# Editing an antibody against a bacterial Roadblock/LAMTOR2 domain

Our target is a bacterial Roadblock/LAMTOR2 domain-containing protein: MVLNEILVKLVEEGPLKKVILVDYDGFLIEKVGVEDKEDDLVAAIVRDLLEKIKKITRSSSNSLPIQGIFETTSGLVAFSFFPNNLALFGVSKDGVKIRDVWNSLSKMYKTIAEAL

Our starting binder is an antibody Fv, numbered sequentially along each chain: VH: QVQLTESGPGLVAPSQSLSITCTVSGFSLTDNNVHWVRQPPGKGLEWLVVIWRSGETDYNSALKSRLSISKDNSKSQVFLKMNSLQTDDTAMYYCARDSIMDYWGQGTTLTVSS VL: DIELTQSPATLSVTPGDSVSLSCRASQSVRMQLHWYQQKSHESPRLLIKYARRLESGIPSRFSGSGSGTDFTLSINSVETEDFGMYFCQQTYTSTLTFGGGTKLEIK

Predicted structure:
């Protein structure tokens, strides 16, 4: 199964309405679901974001994956930094709970890692 | 039940302006993007513009100086304006949902003729 | 801007033949390449998204392949309802582009 098809299934069946997969050099690998103009900005900032998160969390290169969720008034924004120089960003569907998004991040990591 | 419907003037004289409206139902303009695409008679598809769900826009660079797009989320309407019309702007004008255009309107014909 | 070049411009076939339509991008669009069908006097219809994924309701005789710069739409055993125009489209950049189209016609 191609990586794109895995992501399409996760969006259609899971709590996220879109996902963006980028490499740490800022290149788009995959995007699935509803698109926004700012999606290219996410790709452009990924390395700087990871470095700042490592500093705040006192993490090293061996602390990957690093995952988290931002709760905003517009919904939940999920991120996951994978060991293989990949980062996933996602936006929740309406009305989903933070627990469901967190469980989805854990499943996505395993599924994506197995497809690589 | 997703539907998009274009409405416009049909016939316009050269140098005048075009205003066309896309009315949508079955989805929200706060959750989806809307694109305009035109097709001259017997020719291919030309992407014109997107209005993102945020209200931001991106334009076909060759037409940017003549195009503007806006929307009213509460009325489910997207508005396209094009200035300085010429005869080669004669085309079918479509609105479509999202960047991977899974739903299209039926189109509205614009003829630019004196 | 990313240019999409479709070939051939016209493809004449008999129902039952299998065909392939080509789309080439001027730079990599990864998997962000989609295919549309347009029959006479109709709006375009999405056939394939992300280069290879069939849209719901599209017959399995349609398939897509490729990534990066070279893409193919294949129709196995063309039916009479398949005649019309076929367009590729990229969404890798926010300024979208379409290919020039391939006309699939009888004979």
């Amino acid at each position: 199964m191609v990586l794109n098809e895995i992501l399409v299934k996760l969006v259609e069946e899971g709590p996220l309405k879109k996902v963006i997969l980028v490499d740490y050099d800022g290149f788009l690998i995959e995007k699935v679901g509803v698109e926004d103009k700012e999606d290219d900005l996410v790709a452009a900032i990924v390395r700087d974001l990871l470095e700042k998160i490592k500093k705040i969390t006192r993490s090293s290169s061996n602390s990957l994956p690093i995952q988290g969720i931002f709760e905003t008034t517009s919904g939940l924004v999920a991120f996951s930094f994978f060991p293989n120089n990949l980062a996933l960003f996602g936006v929740s569907k309406d009305g989903v709970k933070i627990r469901d998004v967190w469980n989805s991040l854990s499943k996505m990591y395993k599924t994506i890692a197995e497809a690589l | 039940q997703v539907q998009l419907t274009e409405s416009g003037p049909g016939l316009v004289a050269p140098s005048q302006s075009l205003s066309i409206t896309c009315t949508v139902s079955g989805f929200s303009l706060t959750d989806n993007n809307v694109h305009w695409v035109r097709q001259p008679p017997g020719k291919g598809l030309e992407w014109l513009v997107v209005i993102w769900r945020s209200g931001e826009t991106d334009y076909n660079s060759a037409l940017k100086s003549r195009l503007s797009i806006s929307k009213d989320n509460s009325k489910s309407q997207v508005f396209l304006k094009m200035n300085s019309l010429q005869t080669d702007d004669t085309a079918m004008y479509y609105c479509a949902r999202d960047s991977i255009m899974d739903y299209w309107g039926q189109g509205t014909t614009l003829t630019v003729s004196s | 801007d990313i240019e999409l070049t479709q070939s051939p411009a016209t493809l004449s076939v008999t129902p039952g033949d299998s065909v392939s339509l080509s789309c080439r991008a001027s730079q990599s669009v990864r998997m962000q390449l989609h295919w549309y069908q347009q029959k006479s006097h109709e709006s375009p219809r999405l056939l394939i998204k992300y280069a290879r994924r069939l849209e719901s309701g599209i017959p399995s005789r349609f398939s897509g392949s490729g990534s990066g710069t070279d893409f193919t739409l294949s129709i196995n055993s063309v039916e009479t309802e398949d005649f019309g125009m076929y367009f590729c489209q990229q969404t890798y950049t926010s300024t979208l582009t379409f290919g020039g189209g391939t006309k699939l016609e009888i004979k």

The site takes in a target helix bearing Asn4, Glu5, Val8 and Glu12, a strand from Ile29 to Val32, and a loop running through Val34, Glu35 and Asp36 toward Lys37. The light chain meets the helix and strand, while the heavy chain covers the loop and Lys37.

Every structure and binding change here is a computational prediction, not an observation. We compare each mutant with the incumbent, the best design so far.

## Heavy Trp52Tyr and Asp98Glu

Heavy Trp52, in CDR-H2, lies against the target's Glu35, Asp36 and Lys37. Heavy Asp98, in CDR-H3, makes no lasting contact. With tyrosine and glutamate in their places, the mutant comes out far ahead in the prediction and becomes the incumbent.

Tyr52 covers the same residues, and Glu98 just grazes target Val34. A smaller, more polar ring may suit this charged loop, but the contacts change too little to explain the gain or credit either edit.

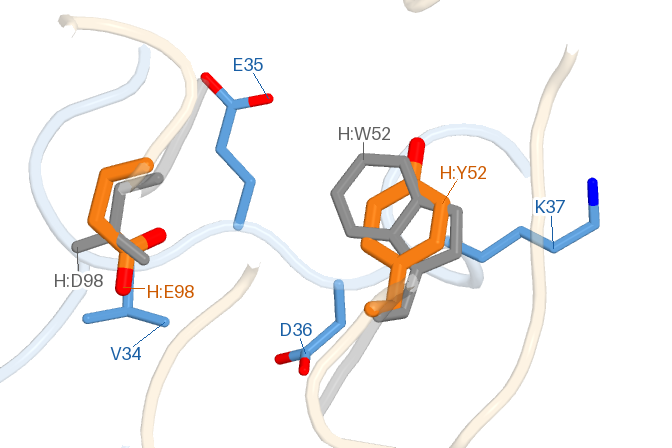
Heavy Trp52Tyr and Asp98Glu beside target Val34 to Lys37, with old side chains gray, new ones orange and target residues blue. Each close-up shows one of several predicted models, with close polar atoms joined by dashes; the discussion ignores those that don't recur across predictions.

## Heavy Glu98Trp and Ser99Lys, light Lys49Asn

Heavy Glu98 grazes target Val34, heavy Ser99 hydrogen-bonds to Glu35, and light Lys49, in the framework, brushes Glu12. Editing all three brings a large predicted loss.

The mutant has no reliable pose, so its contacts are unknown. Two bulkier side chains may crowd CDR-H3 against the target loop.

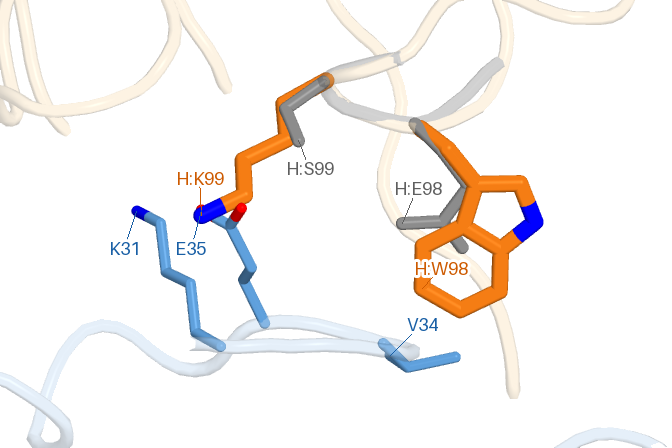
Heavy Ser99Lys and Glu98Trp, overlaid on the earlier pose, with target Lys31, Val34 and Glu35.

## Heavy Glu56Trp, light Met31Arg and Arg53Val

Heavy Glu56 rests on target Lys37, near the like-charged Glu38. Light Met31 contacts Asn4 and Glu30, while light Arg53 touches Val8 and forms a salt bridge with Glu12. This mutant falls far behind in the prediction.

Its placement is uncertain. The added bulk of tryptophan or arginine could be responsible, but we cannot separate the edits.

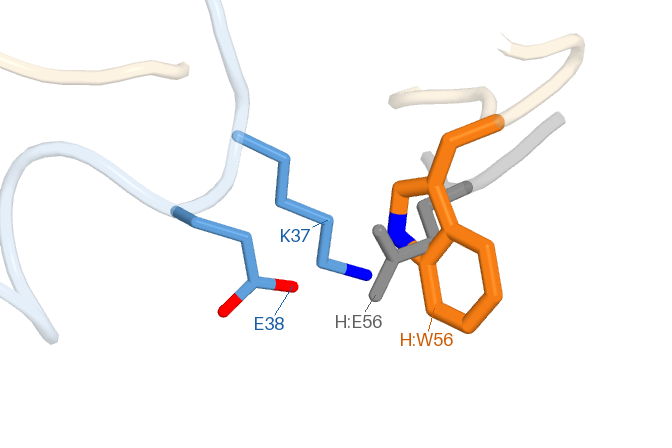
Heavy Glu56Trp with target Lys37 and Glu38.

## Light Thr91Ala

Light Thr91, in CDR-L3, hydrogen-bonds to target Lys31 through its backbone. Alanine leaves predicted binding about level, and the incumbent stays.

The bond survives, as a backbone bond can when a side chain shrinks. Neighboring light Tyr92 stops packing against target Leu28, at no evident cost.

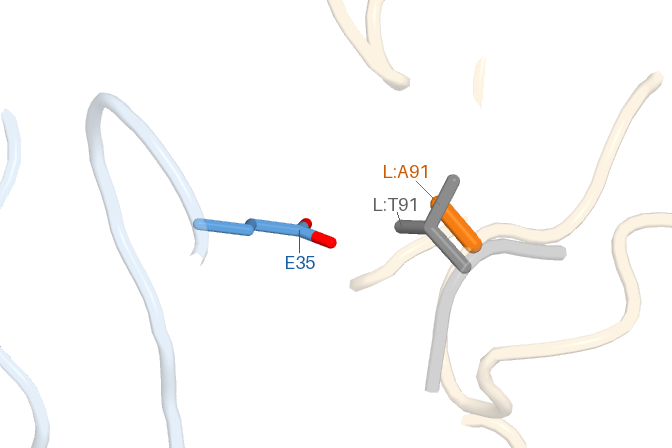
Light Thr91Ala with target Glu35.

## Heavy Thr57Asp, light Arg30Phe and Tyr92Leu

Heavy Thr57 makes a backbone hydrogen bond to target Lys37. Light Arg30 leans on Ile29, and light Tyr92 lies against Leu28 and hydrogen-bonds to its backbone. Together, these edits are predicted to impair binding severely.

No dependable pose emerges. Leucine lacks tyrosine's hydroxyl, which is one possible cost among the three changes.

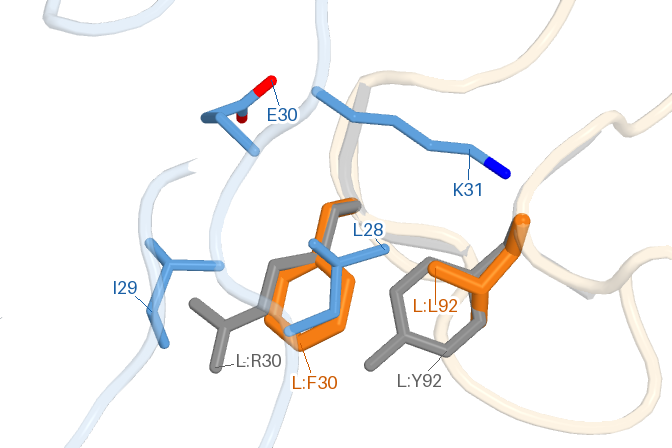
Light Arg30Phe and Tyr92Leu, overlaid on the earlier pose, with target Leu28 to Lys31.

## Heavy Glu56Asp, light Met31Ser and Arg53Ile

We return to heavy Glu56 on target Lys37, light Met31 on Asn4 and Glu30, and light Arg53 on Val8 and Glu12. This combination is predicted to improve binding, and all three edits are carried forward.

Asp56 keeps the same neighbors. Ser31 still touches Asn4 and now hydrogen-bonds to Glu30 through both backbone and side chain. Ile53 gives up the salt bridge and sits against Glu5 and Val8, while light Tyr50 gains a backbone hydrogen bond to Asn4. Shorter side chains plausibly let the light chain settle closer, though no edit is tested alone.

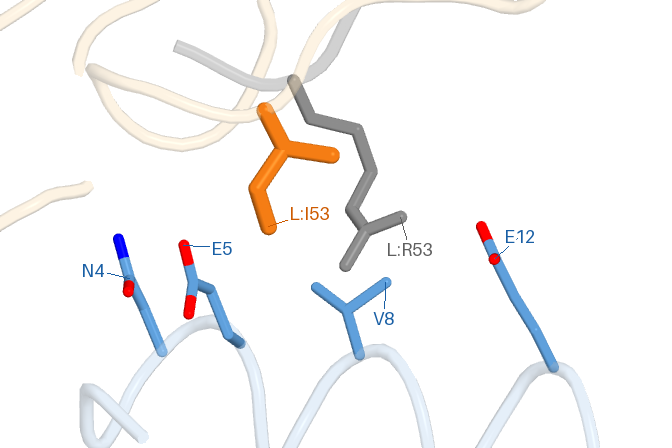
Light Arg53Ile with target Asn4, Glu5, Val8 and Glu12.

## Light Arg52Asn

Light Arg52, in CDR-L2, contacts the target's Val2 and Asn4 and forms a salt bridge with Glu5. Asparagine yields a predicted gain, giving us a new incumbent.

Asn52 hydrogen-bonds to both Asn4 and Glu5, and here a single edit earns the credit. A compact amide probably fits this end of the helix better than a long, flexible arginine, whose exposed salt bridge must compete with water.

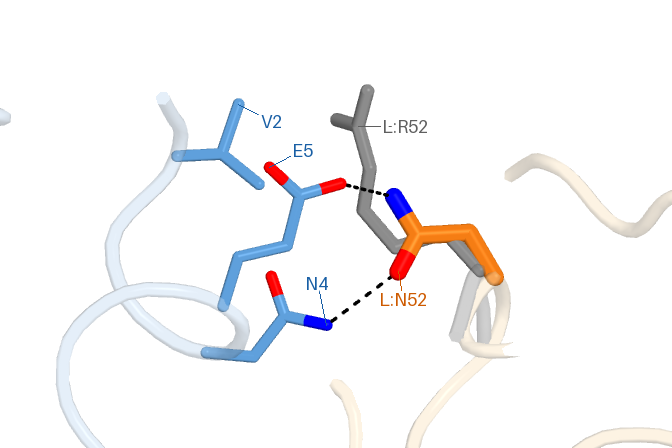
Light Arg52Asn with target Val2, Asn4 and Glu5.

## Light Ser31Asp and Gln32Arg

In CDR-L1, Ser31 touches target Asn4, and both Ser31 and Gln32 hydrogen-bond to Glu30. Gln32 also rests on Lys31 and bonds to its backbone. The charged pair comes out far behind in the prediction.

Arg32 forms a salt bridge with Glu30 but loses Lys31. Asp31 bonds to Asn4 yet puts a negative charge beside Glu30. Elsewhere, light Tyr50 loses its Asn4 bond, light Arg30 trades packing for bonds to the target backbone, and heavy Asp31 pairs with target Lys17. The new contacts apparently cannot offset the repulsion and the disrupted hydrogen bonds.

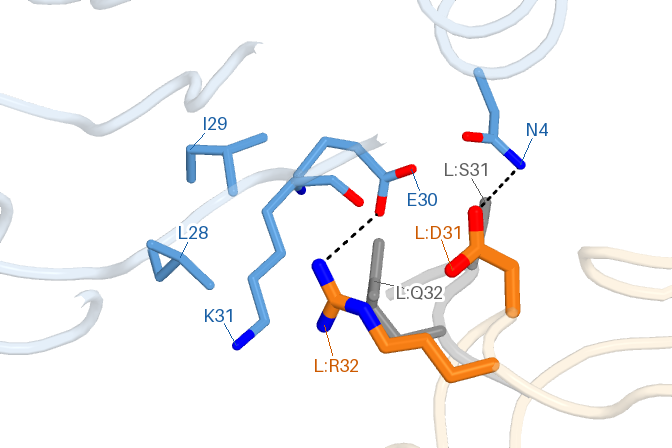
Light Gln32Arg and Ser31Asp with target Asn4 and Leu28 to Lys31.

## Light Ile53Trp

Light Ile53 sits against Glu5 and Val8 on the target helix. Tryptophan is predicted to impair binding, so isoleucine stays.

The ring keeps both contacts and reaches Lys9 too. Touching more need not mean fitting better: this small patch, bordered by charges, may accommodate a large ring poorly.

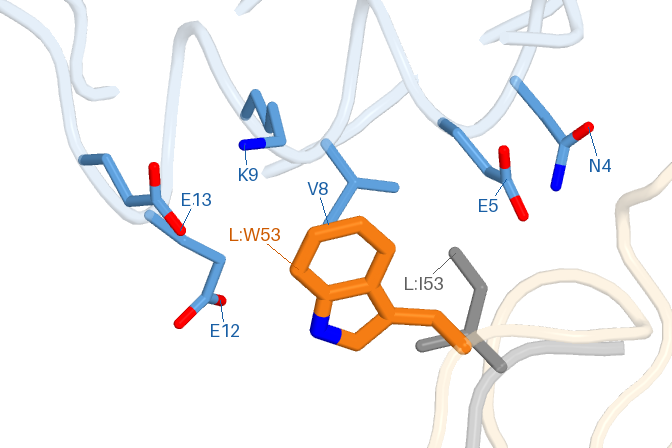
Light Ile53Trp with target Asn4, Glu5, Val8, Lys9, Glu12 and Glu13.

## Heavy Glu98Arg and light Lys49Arg

In the incumbent, heavy Glu98 now rests on target Val34, and light Lys49 forms a salt bridge with Glu12. Arginine at both positions produces a large predicted loss.

The pose becomes unreliable. One edit reverses a charge and both add bulk, so either could upset the fit.

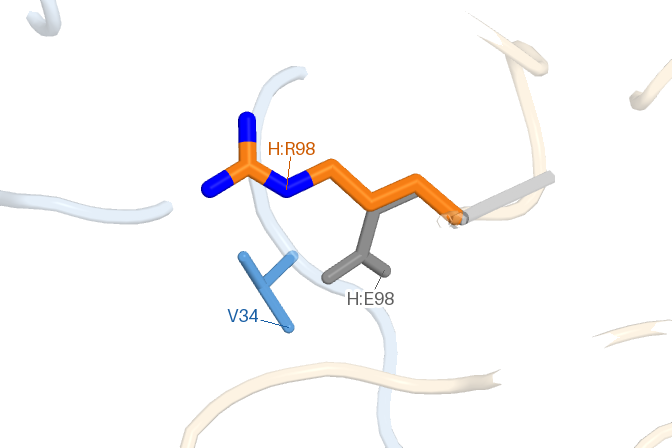
Heavy Glu98Arg, overlaid on the earlier pose, with target Val34.

## Heavy Tyr52Leu and Arg53Lys, light Tyr92Arg

Heavy Tyr52 covers target Glu35 to Lys37. Heavy Arg53 touches Val34 and pairs with Asp36, close to the positive Lys17 and Lys18. Light Tyr92 holds Leu28. In the prediction, this mutant lands far behind.

We get no trustworthy placement. Removing aromatic rings from both ends of the interface is a plausible cause.

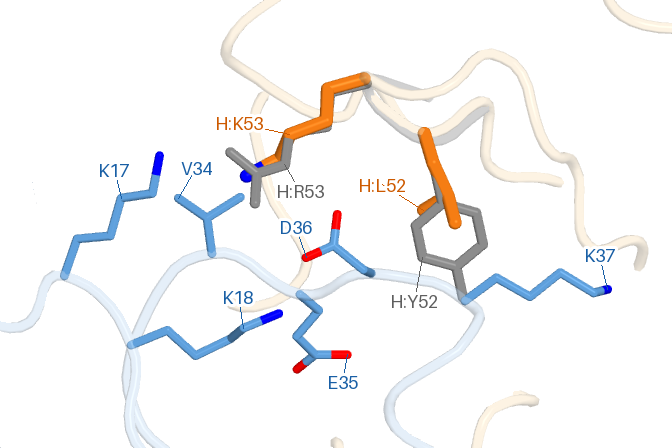
Heavy Arg53Lys and Tyr52Leu, overlaid on the earlier pose, with target Lys17, Lys18 and Val34 to Lys37.

## Light Arg30Pro and Ser31Val

Light Arg30 leans on target Ile29, while light Ser31 touches Asn4 and hydrogen-bonds to Glu30. Proline and valine are predicted to impair binding sharply.

Pro30 only skims Ile29 and Glu30. Val31 contacts Asn4 and Glu30 and keeps the backbone bond, but has no hydroxyl to offer Glu30. Those losses probably matter, and proline may also constrain the loop.

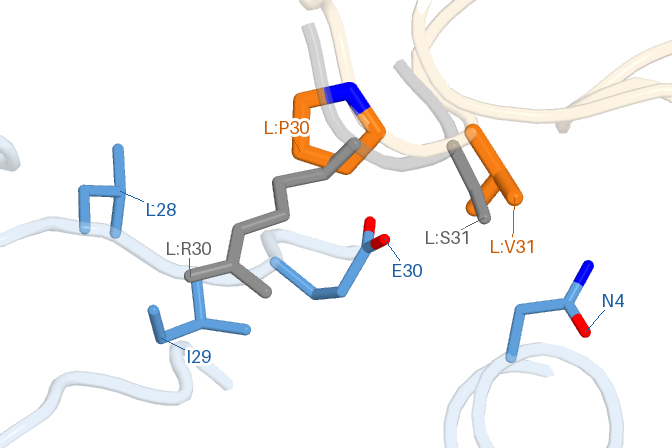
Light Ser31Val and Arg30Pro with target Asn4, Leu28, Ile29 and Glu30.

## Heavy Tyr52Lys, light Gln32Asp and Tyr92Val

These edits replace heavy Tyr52 on the target's Glu35 to Lys37, light Gln32 on Glu30 and Lys31, and light Tyr92 on Leu28. The result is a large predicted loss.

Where the mutant sits is unclear. Both rings are gone again, and aspartate could repel Glu30, but we cannot apportion the blame.

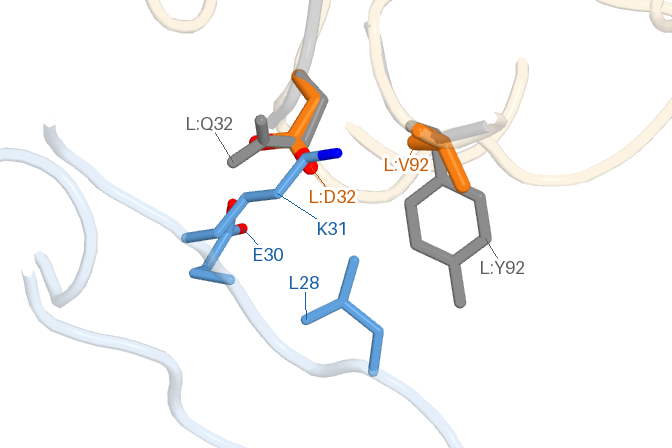
Light Gln32Asp and Tyr92Val, overlaid on the earlier pose, with target Leu28, Glu30 and Lys31.

## Heavy Arg53Thr and light Thr91Ala

Heavy Arg53 contacts target Val34 and Asp36 near Lys17 and Lys18, and light Thr91 bonds to Lys31 through its backbone. Predicted binding is essentially unchanged, and we keep the incumbent.

Ala91 preserves the bond, while Thr53 hardly reaches Val34 and Asp36. Losing the salt bridge may be balanced by relief from the nearby lysines. Heavy Asp56 also no longer sits close to target Glu38.

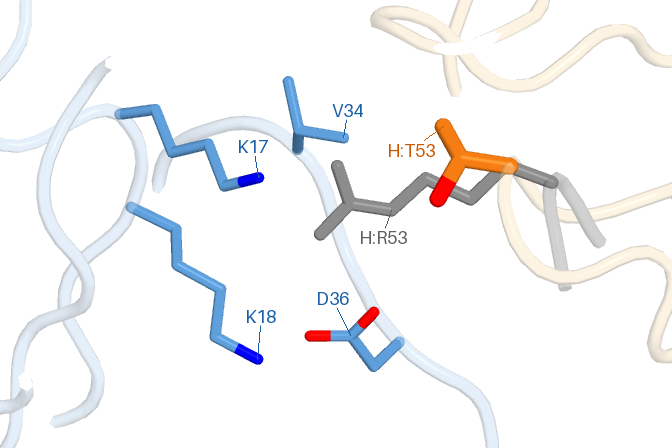
Heavy Arg53Thr with target Lys17, Lys18, Val34 and Asp36.

## Heavy Arg53Thr, light Asn52Arg and Thr91Ala

We take those same two edits and also restore arginine at light 52, where asparagine bonds to target Asn4 and Glu5. The mutant comes out far behind in the prediction.

It has no credible pose. Since the other two edits were neutral together, the loss points to Asn52Arg, in line with the earlier predicted preference for the compact amide.

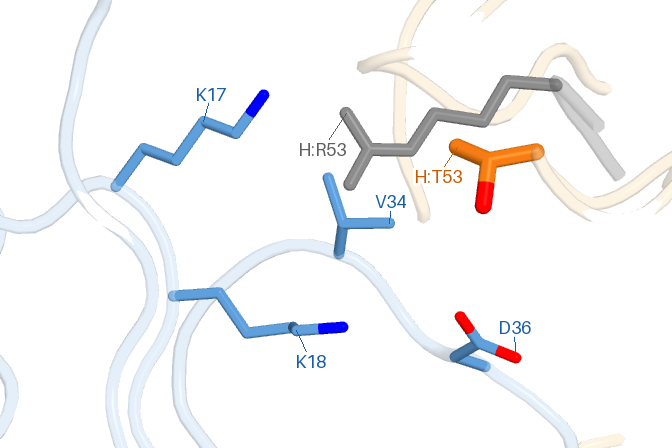
Heavy Arg53Thr with target Lys17, Lys18, Val34 and Asp36.

## What this target wants from a binder

The best design carries heavy Trp52Tyr, Glu56Asp and Asp98Glu with light Met31Ser, Arg52Asn and Arg53Ile. It comes out far ahead of the start in the prediction, with a confidently modelled interface.

Its sequence is: VH: QVQLTESGPGLVAPSQSLSITCTVSGFSLTDNNVHWVRQPPGKGLEWLVVIYRSGDTDYNSALKSRLSISKDNSKSQVFLKMNSLQTDDTAMYYCARESIMDYWGQGTTLTVSS VL: DIELTQSPATLSVTPGDSVSLSCRASQSVRSQLHWYQQKSHESPRLLIKYANILESGIPSRFSGSGSGTDFTLSINSVETEDFGMYFCQQTYTSTLTFGGGTKLEIK

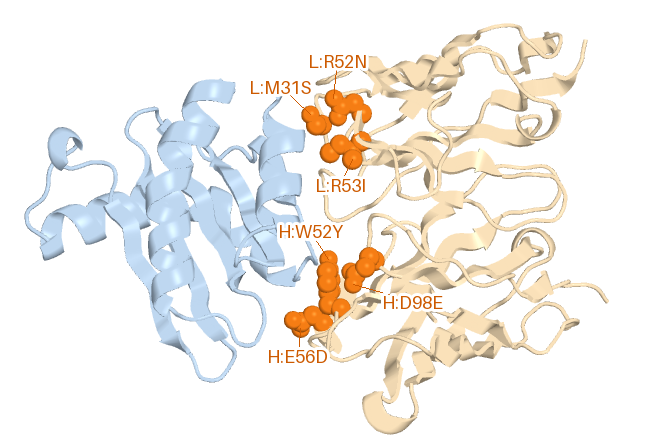
The final complex, with target pale blue, binder pale orange and side chains that differ from the start as orange spheres.

Along the target helix, the predictions favor compact side chains: asparagine at light 52 for Asn4 and Glu5, and isoleucine at light 53 against Val8, supported by light Tyr50 and Lys49. Along the strand, they favor neutral hydrogen-bonding residues, light Ser31 and Gln32, facing Glu30 and Lys31, flanked by light Arg30 on Ile29 and Tyr92 on Leu28.

Over the target loop, the favored design lays the ring of heavy Tyr52 across Glu35 to Lys37. Heavy Asn33 and Ser99 hydrogen-bond to Glu35, heavy Glu98 rests on Val34, and heavy Asp56 and Asp58 attend Lys37. Heavy 53 and light 91 appear more forgiving.

The predictions argue most directly against arginine at light 52 and tryptophan at light 53. From combined edits, they also caution against a negative charge beside target Glu30, added bulk in CDR-H3, and removal of heavy Tyr52 or light Tyr92. Even on this highly charged surface, they often favor short, well-placed hydrogen-bonding side chains over an extra salt bridge.